Q: The target is a DUF4873 domain-containing protein from Actinomycetes, possibly just one domain of it, and the binder is a 66-residue minibinder.

Target sequence: MNYDGPATVAGRTVRVRLSGRWEPVDGRYHWVGRIEPDARVAGLLRSGRRDVEVRIAERVTAARLGEVDPWGGVRISGVGDPPWPPPDPPAP

Starting design: VPRSPQELYERIEDDLDQGYEITSAEIERYKREIEELVADNPEIRRALSRAFRRLLRRYERAQRRR

In silico complex, binder last:
């Protein structure tokens, strides 16, 4: 399950590319992705902020910033309900 | 649109994030593309190498499940 489009990360409008799946090992939904290069978000991570809120439409969820790539893009991930539409039922 | 190290990095990251099964042909193609697009910038080289290693690990895990 994927999302590619606008999001608000720590109050800043950015474009994200996210993917999520059900993790059988811990029984929780995991999602990962990247924030397209944005100096403001990269600056937050470089200053030490890793825990942020991500909003897409009316959904707000907690997320964690990961690494900044050489072009300024930032990894982002979370566990639990994703910030985009509810996931499909678990695969068999 | 001409390929760049950034586009290659993003493509590898997309494959990792989406969980698509990776074939041996795709692994060899990525390896060749990295060699052709290698920048002199050490940070870019490390980022591509790290992303490729993650992809290779995914492939190896899939082979063990066969």
């Amino acid at each position: 399950m994927n999302y590619d489009g606008p999001a608000t990360v720590a109050g800043r409008t950015v474009r994200v590319r996210l993917s999520g799946r059900w993790e059988p090992v811990d029984g929780r939904y995991h999602w990962v992705g990247r924030i397209e290069p944005d100096a403001r978000v990269a600056g937050l991570l470089r200053s030490g902020r890793r825990d942020v809120e991500v909003r897409i439409a009316e959904r707000v969820t907690a997320a964690r910033l990961g690494e900044v790539d050489p072009w300024g893009g930032v990894r982002i991930s979370g566990v639990g309900d994703p910030p985009w539409p509810p996931p499909d039922p678990p695969a068999p | 649109v001409p390929r760049s190290p950034q586009e290659l990095y993003e493509r590898i990251e997309d494959d990792l994030d989406q969980g698509y099964e990776i074939t041996s042909a795709e692994i060899e193609r990525y390896k060749r593309e990295i060699e052709e697009l290698v920048a002199d910038n050490p940070e870019i080289r490390r980022a591509l190498s790290r992303a490729f290693r993650r992809l290779l690990r995914r492939y190896e895990r899939a082979q063990r499940r066969r």

How does this design sit on the target?

A: It uses its first and third helices. On binder helix 1, Gln6 and Tyr9 rest against the target's loop residue Trp71, and Tyr9 also meets target Asp69. An acidic stretch then faces the target's arginine-rich strands. Binder Glu10 lies against target Arg34, binder Glu13 and Asp17 form salt bridges with target Arg75, and binder Asp14 pairs with target Arg17 and Arg34. Asp17 also touches target Val32.

On binder helix 3, Glu43, Ile44 and Ala47 gather around target Pro70, while binder Arg54 and Arg58 sit near like charges, target Arg75 and Arg21 respectively. All structures here, and all effects on binding, are computed rather than measured.

Q: What happens with Q6N, Q18R and E43R together?

A: Predicted affinity decreases sharply. Binder Gln6 and Glu43 had touched target Trp71 and Pro70, and binder Gln18 had grazed target Asn2, Ser19 and Arg21. The mutant cannot be placed reliably. Extra arginines may be unwelcome on an arginine-rich target, but no single replacement can be blamed. The start remains the working design.

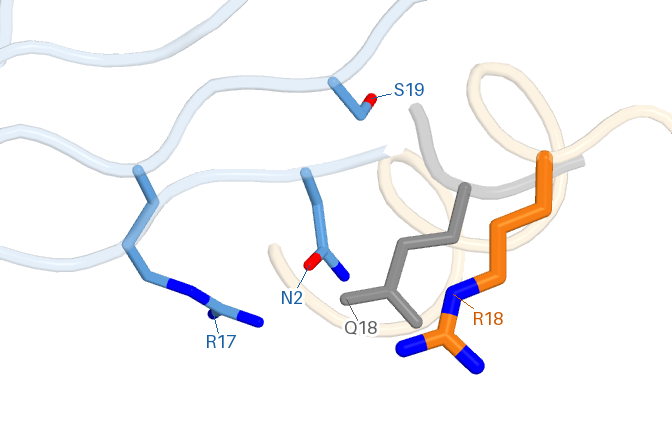
Q18R near target Asn2, Arg17 and Ser19, with the old side chain gray, the new one orange and target residues blue. Each close-up shows one of several predicted models, with close polar atoms joined by dashes; the text counts only contacts that most of the models share.

Q: How about Y9F with E13L?

A: The pair is predicted to be strongly deleterious. On helix 1, it removes the hydroxyl from the tyrosine beside target Asp69 and Trp71, along with the charge that paired with target Arg75. No dependable binding mode emerges, and this mutant cannot separate the two effects.

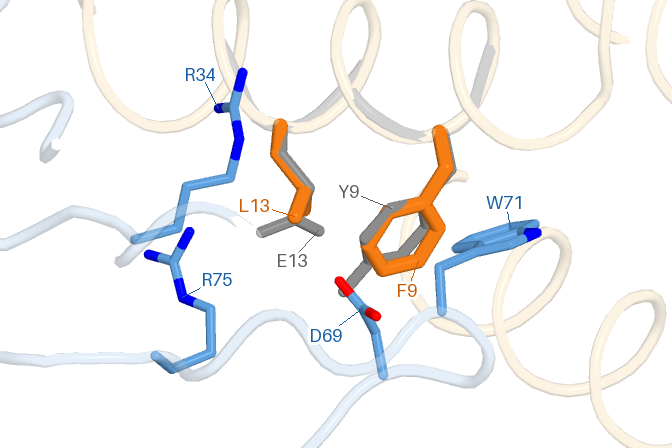
Y9F and E13L laid onto the earlier pose, with target Arg34, Asp69, Trp71 and Arg75.

Q: What does I44W do on helix 3?

A: It underperforms in silico. Binder Ile44 fitted against target Pro70 and Trp71, whereas tryptophan only brushes Trp71, and binder Glu43 loses Pro70 too. New salt bridges, from binder Glu13 to target Arg34 and binder Arg54 to target Glu67, do not compensate. The large ring probably fits this loop poorly.

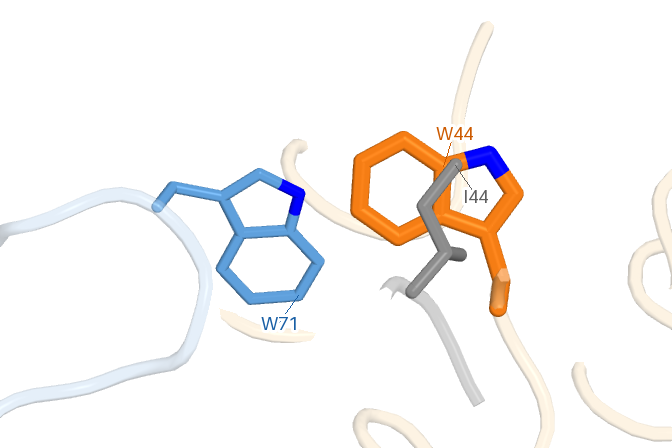
I44W beside target Trp71, with the old binder laid onto the new pose.

Q: And P5V, Q6L and D17A, all on helix 1?

A: Predicted affinity decreases greatly. Binder Pro5 had skimmed target Trp71, with Gln6 lying against the same ring. Alanine cannot reproduce binder Asp17's salt bridge to target Arg75, which is a plausible cost, although there is no trustworthy pose in which to check it.

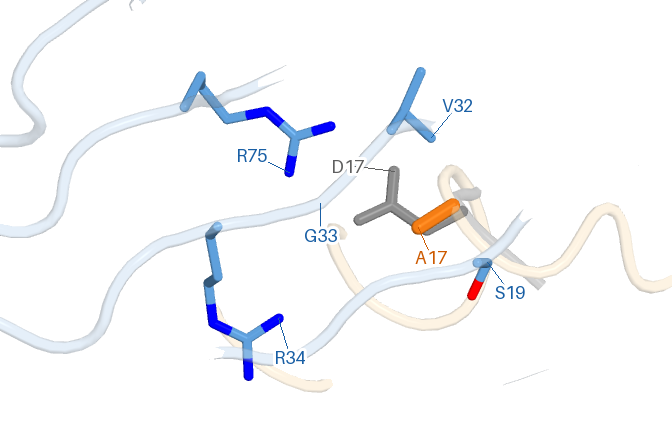
D17A laid onto the earlier pose, near target Val32, Arg34 and Arg75.

Q: What about D17Q alone?

A: This replacement is predicted to be deleterious. Glutamine leaves target Val32 and Arg75, settling against target Arg17 and Gly33 with a backbone hydrogen bond to Ser19. Binder Glu10 also loses target Arg34. Binder Gln6, Tyr9 and Arg54 gain polar contacts with target Trp71, Asp69 and Glu67 respectively, yet the short, charged aspartate seems to be worth more.

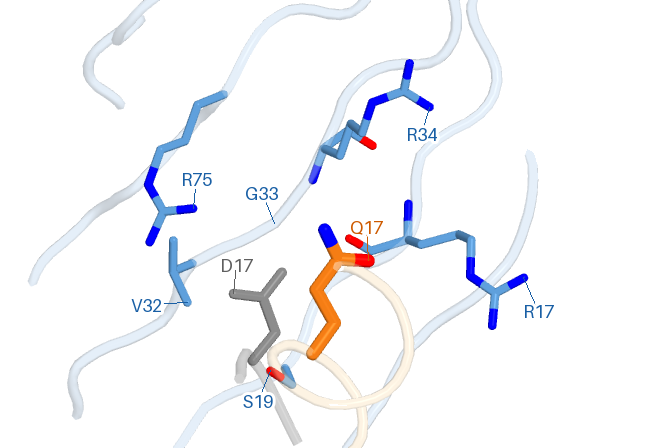
D17Q among target Arg17, Ser19, Val32, Gly33 and Arg75.

Q: How does E10N with I27V fare?

A: It outperforms the start in silico and becomes the working design. Where binder Glu10 simply leaned on target Arg34, Asn10 makes a backbone hydrogen bond with it. Binder Asp17 gains a salt bridge to that arginine, binder Asp14 reaches target Met1, and binder Gln18 hydrogen-bonds to the Met1 backbone. The shorter, neutral side chain may let helix 1 settle more closely. Binder position 27, on helix 2, has no lasting target contact either way, but could still contribute.

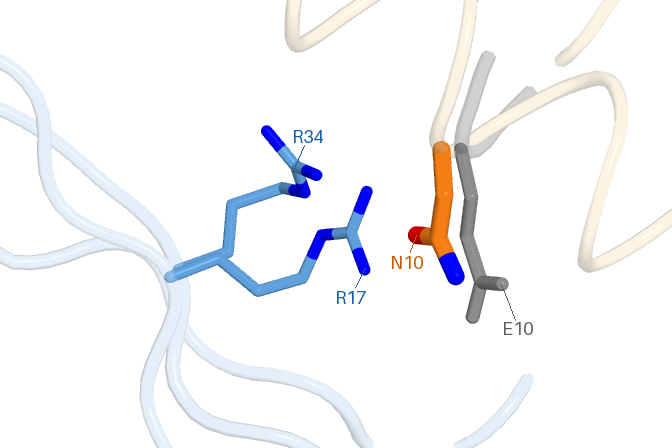
E10N with target Arg17 and Arg34.

Q: What comes of Q6W, D17W and Q18V?

A: The mutant underperforms badly in silico. It gives up binder Asp17's pairing with target Arg34 and Arg75, and the Gln18 amide that bonded to target Met1, while adding bulk beside target Trp71. Lost polar contacts and crowding are both possible causes, since its placement is uncertain.

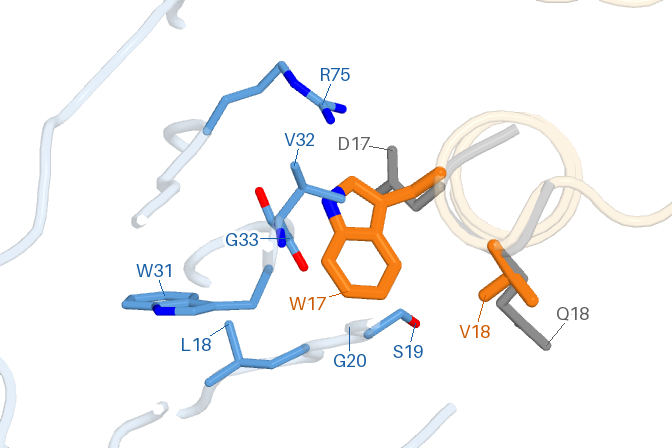
D17W and Q18V laid onto the earlier pose, near target Ser19, Trp31, Val32 and Arg75.

Q: How does I44W behave in this working design?

A: Predicted affinity decreases steeply. Binder Ile44 had again been seated on target Pro70 and Trp71, and with tryptophan no convincing complex is found. Losses in both backgrounds suggest that this loop prefers the smaller, branched side chain.

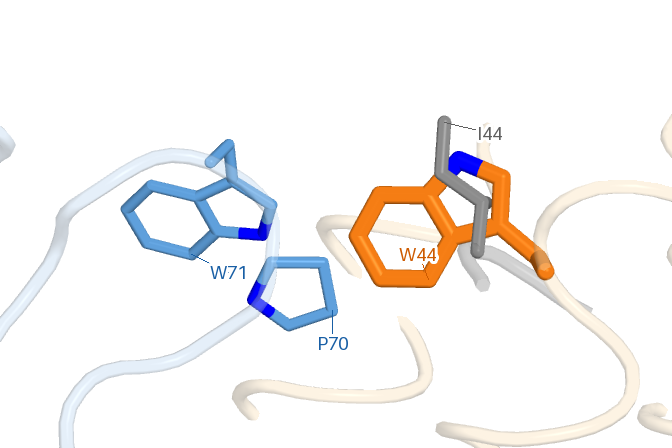
I44W with target Pro70 and Trp71.

Q: What about N10W with D14Y?

A: They are predicted to be highly deleterious. Binder Asn10 had its backbone hydrogen bond with target Arg34, and binder Asp14 bridged target Arg17 and Arg34. Aromatic rings add bulk here and supply no negative charge, which may be why the mutant has no well-defined position.

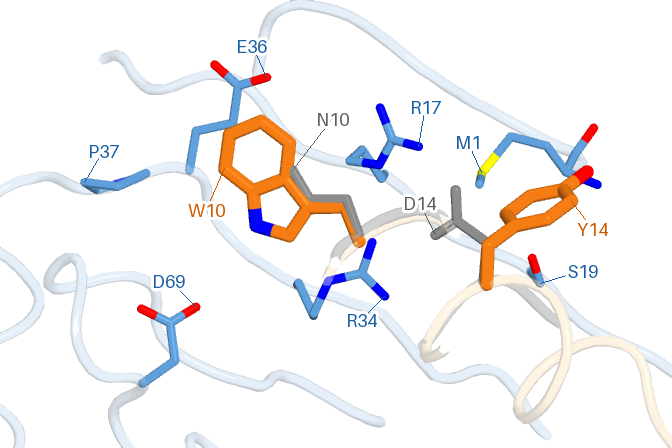
D14Y and N10W laid onto the earlier pose, near target Met1, Arg17, Arg34 and Pro37.

Q: And Q6W with N10E?

A: There is a large decrease in predicted affinity. Binder position 10, beside target Arg34, reverts to glutamate, while tryptophan replaces the glutamine on target Trp71. The new contacts are unresolved. Because the start docked with Glu10, suspicion leans toward Q6W, but its effect is not isolated.

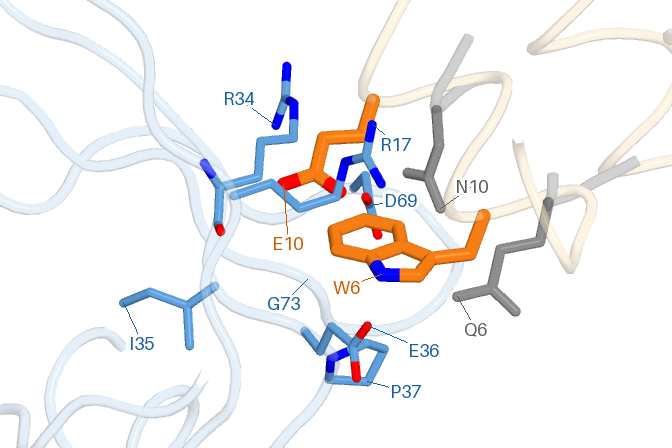
Q6W and N10E with target Arg17, Arg34, Pro37 and Asp69.

Q: What do Y9F, E13I and R50K give?

A: They underperform by a wide margin in silico. Binder Tyr9 had met target Asp69 and Trp71, binder Glu13 had engaged target Arg34 and Arg75, and Arg50 on binder helix 3 had paired with target Glu67. No reliable arrangement replaces these. Y9F has now appeared in two poor mutants, hinting that the hydroxyl matters.

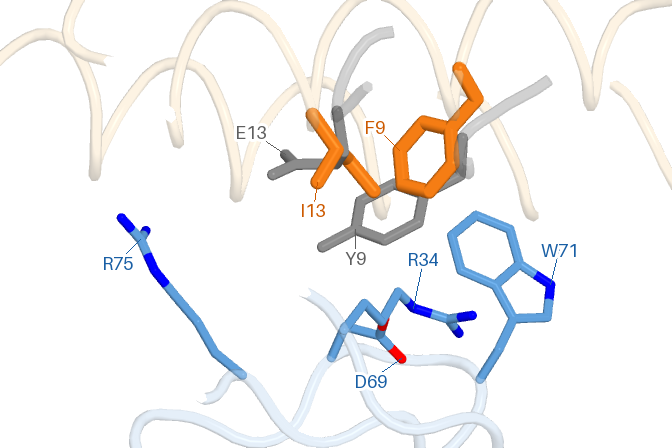
Y9F and E13I with target Arg34, Asp69, Trp71 and Arg75.

Q: How about P5V, D17Y and R50Y?

A: This combination is predicted to be severely deleterious. Tyrosines cannot keep the salt bridges from binder Asp17 to target Arg34 and Arg75, or from binder Arg50 to target Glu67. That seems a likelier cause than altering binder Pro5's faint touch on target Trp71, though the pose is too uncertain to tell.

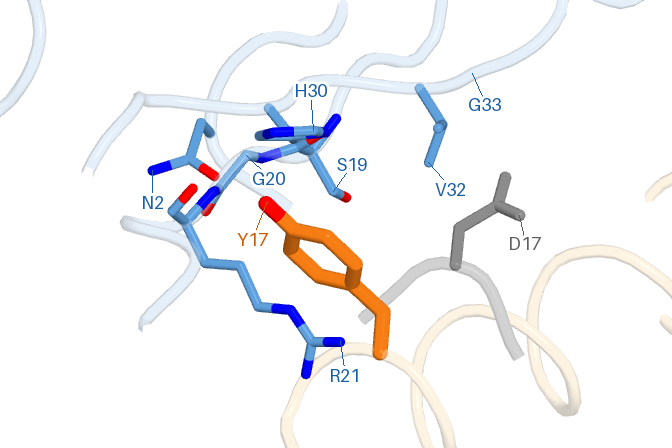
D17Y laid onto the earlier pose, near target Ser19, Arg21, His30 and Val32.

Q: What does E13L do by itself?

A: Predicted affinity increases, and the replacement is carried forward. Binder Glu13 had touched target Arg34 and formed a salt bridge with Arg75. Leucine instead lies against Arg75, plausibly using the nonpolar stem of the arginine while binder Asp17 still answers its charge.

Binder Asn10 and Asp14 gain packing with target Arg34 and Arg17 respectively, and binder Arg54 pairs with target Glu67. In exchange, binder Asp17 loses its bridge to Arg34, and target Met1 loses the Asp14 contact and Gln18 hydrogen bond. The result also points toward Y9F in the earlier Y9F and E13L mutant, although the background differs.

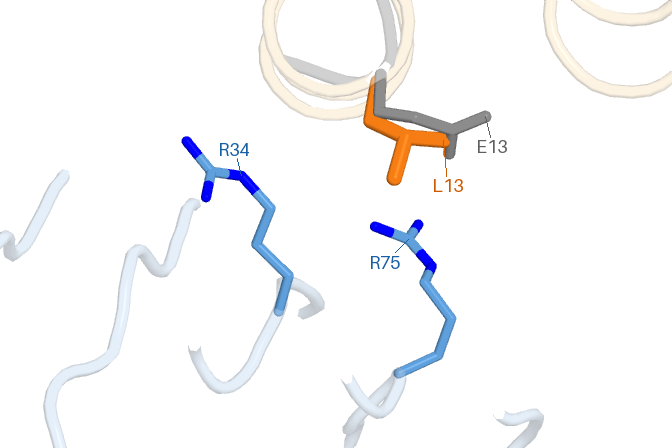
E13L with target Arg34 and Arg75.

Q: What happens with Y9M, L13R and E43D?

A: The mutant greatly underperforms the working design in silico. It removes the binder's ring from target Asp69 and Trp71, puts a positive charge where leucine met target Arg75, and shortens the side chain on target Pro70. Any of these could explain why it finds no clear docking position.

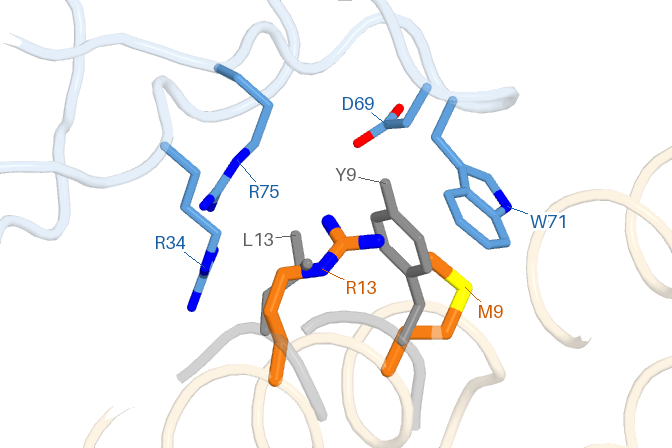
L13R and Y9M laid onto the earlier pose, with target Arg34, Asp69, Trp71 and Arg75.

Q: And D17W, E43I and A47F?

A: Predicted affinity decreases, and the binder shifts. Its Trp17 abandons target Val32 and Arg75 for Asn2, Tyr3, Asp4, Arg17 and Leu18, with hydrogen bonds involving the backbone. Binder Phe47 spreads along target Glu67 through Pro70, while binder Ile43 hardly reaches Pro70. However, binder Asn10, Leu13 and Asp14 lose their packing on the target's arginines, and binder Arg61 approaches target Arg21. The new contacts apparently do not repay that disruption.

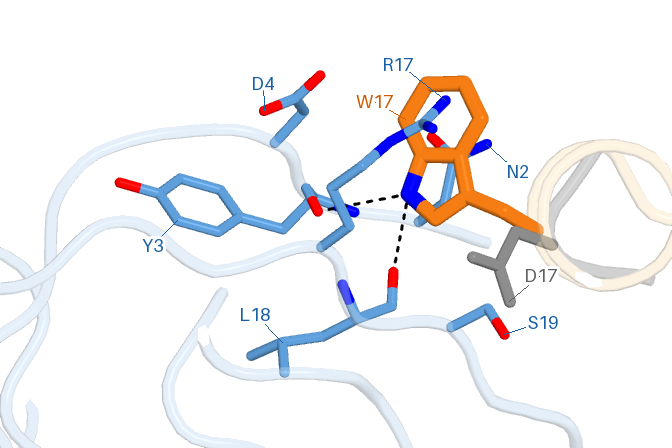
D17W near target Asn2, Tyr3, Asp4, Arg17 and Leu18, with the old binder laid onto the new pose.

Q: How do N10W, I44F and A47L fare?

A: They are predicted to be strongly deleterious. Each enlarges a binder residue already in contact: Asn10 on target Arg34, Ile44 on target Pro70 and Trp71, and Ala47 on Pro70. Overfilling the interface is a reasonable guess, but no credible complex is available to show it.

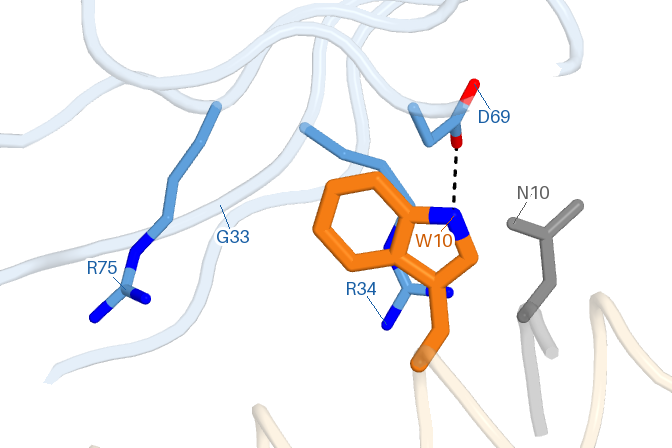
N10W with target Gly33, Arg34, Asp69 and Arg75.

Q: What about Q18E, E33Q and A62Q?

A: The set is predicted to be beneficial, and all three join the working design. On binder helix 1, Gln18 had only grazed target Asn2, Arg17 and Ser19, whereas Glu18 rests on target Met1 and forms a salt bridge with Arg17. That pairing is the most visible explanation. Binder positions 33 and 62, on helices 2 and 3, make no persistent target contact before or after, but their share cannot be separated.

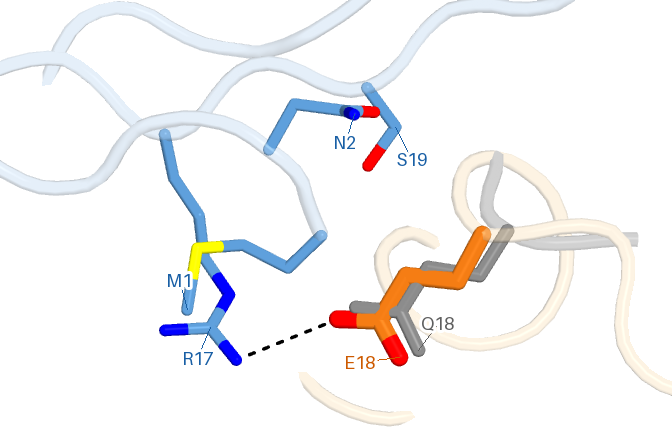
Q18E with target Met1, Asn2, Arg17 and Ser19.

Q: What does Y59V do on helix 3?

A: Predicted affinity decreases sharply, so the binder keeps Tyr59. Neither side chain holds a contact with the target, so direct contacts do not explain this. Elsewhere, binder Tyr9 loses target Asp69, and binder Glu43 and Ile44 yield target Pro70 to binder Leu48 and Ala51, with Leu48 also meeting target Trp71. The tyrosine may help hold the helices in their binding arrangement.

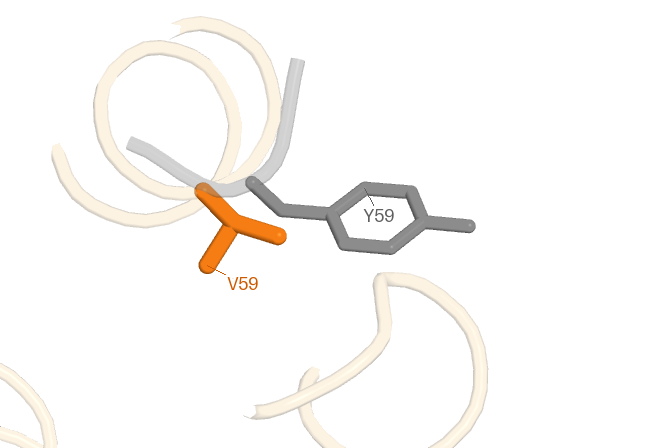
Y59V with the old binder laid onto the new pose and no target residue close enough to draw.

Q: Which design is best overall?

A: The one carrying E10N, E13L, Q18E, I27V, E33Q and A62Q. It far outperforms the start in silico, and its interface is predicted with confidence.

Final design: VPRSPQELYNRILDDLDEGYEITSAEVERYKRQIEELVADNPEIRRALSRAFRRLLRRYERQQRRR

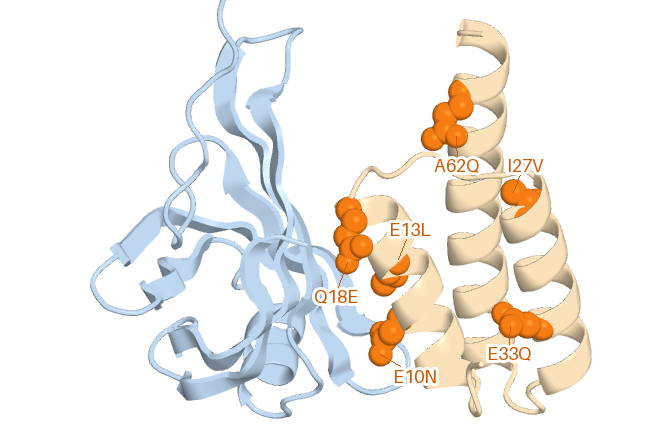
The whole final complex, with the target pale blue, the binder pale orange and side chains that differ from the start as orange spheres.

Q: What does this target want from a binder?

A: The predictions favor acidic side chains on helix 1 facing the target's arginines: binder Asp14 for target Arg17 and Arg34, binder Asp17 for target Arg75, and probably binder Glu18 for target Arg17. Not every position there needs a charge. Leucine outperforms glutamate at binder position 13, and a compact, neutral asparagine appears to suit position 10.

At the target's Pro70 and Trp71 loop, they favor keeping binder Gln6, Tyr9, Glu43, Ile44 and Ala47, with the clearest evidence for the moderately sized, nonpolar Ile44. They discourage adding large aromatic residues at the interface, removing the charge of binder Asp17 and, more tentatively, placing arginines near the target's own. They also favor retaining binder Tyr59, a reminder that a residue can matter without touching the target.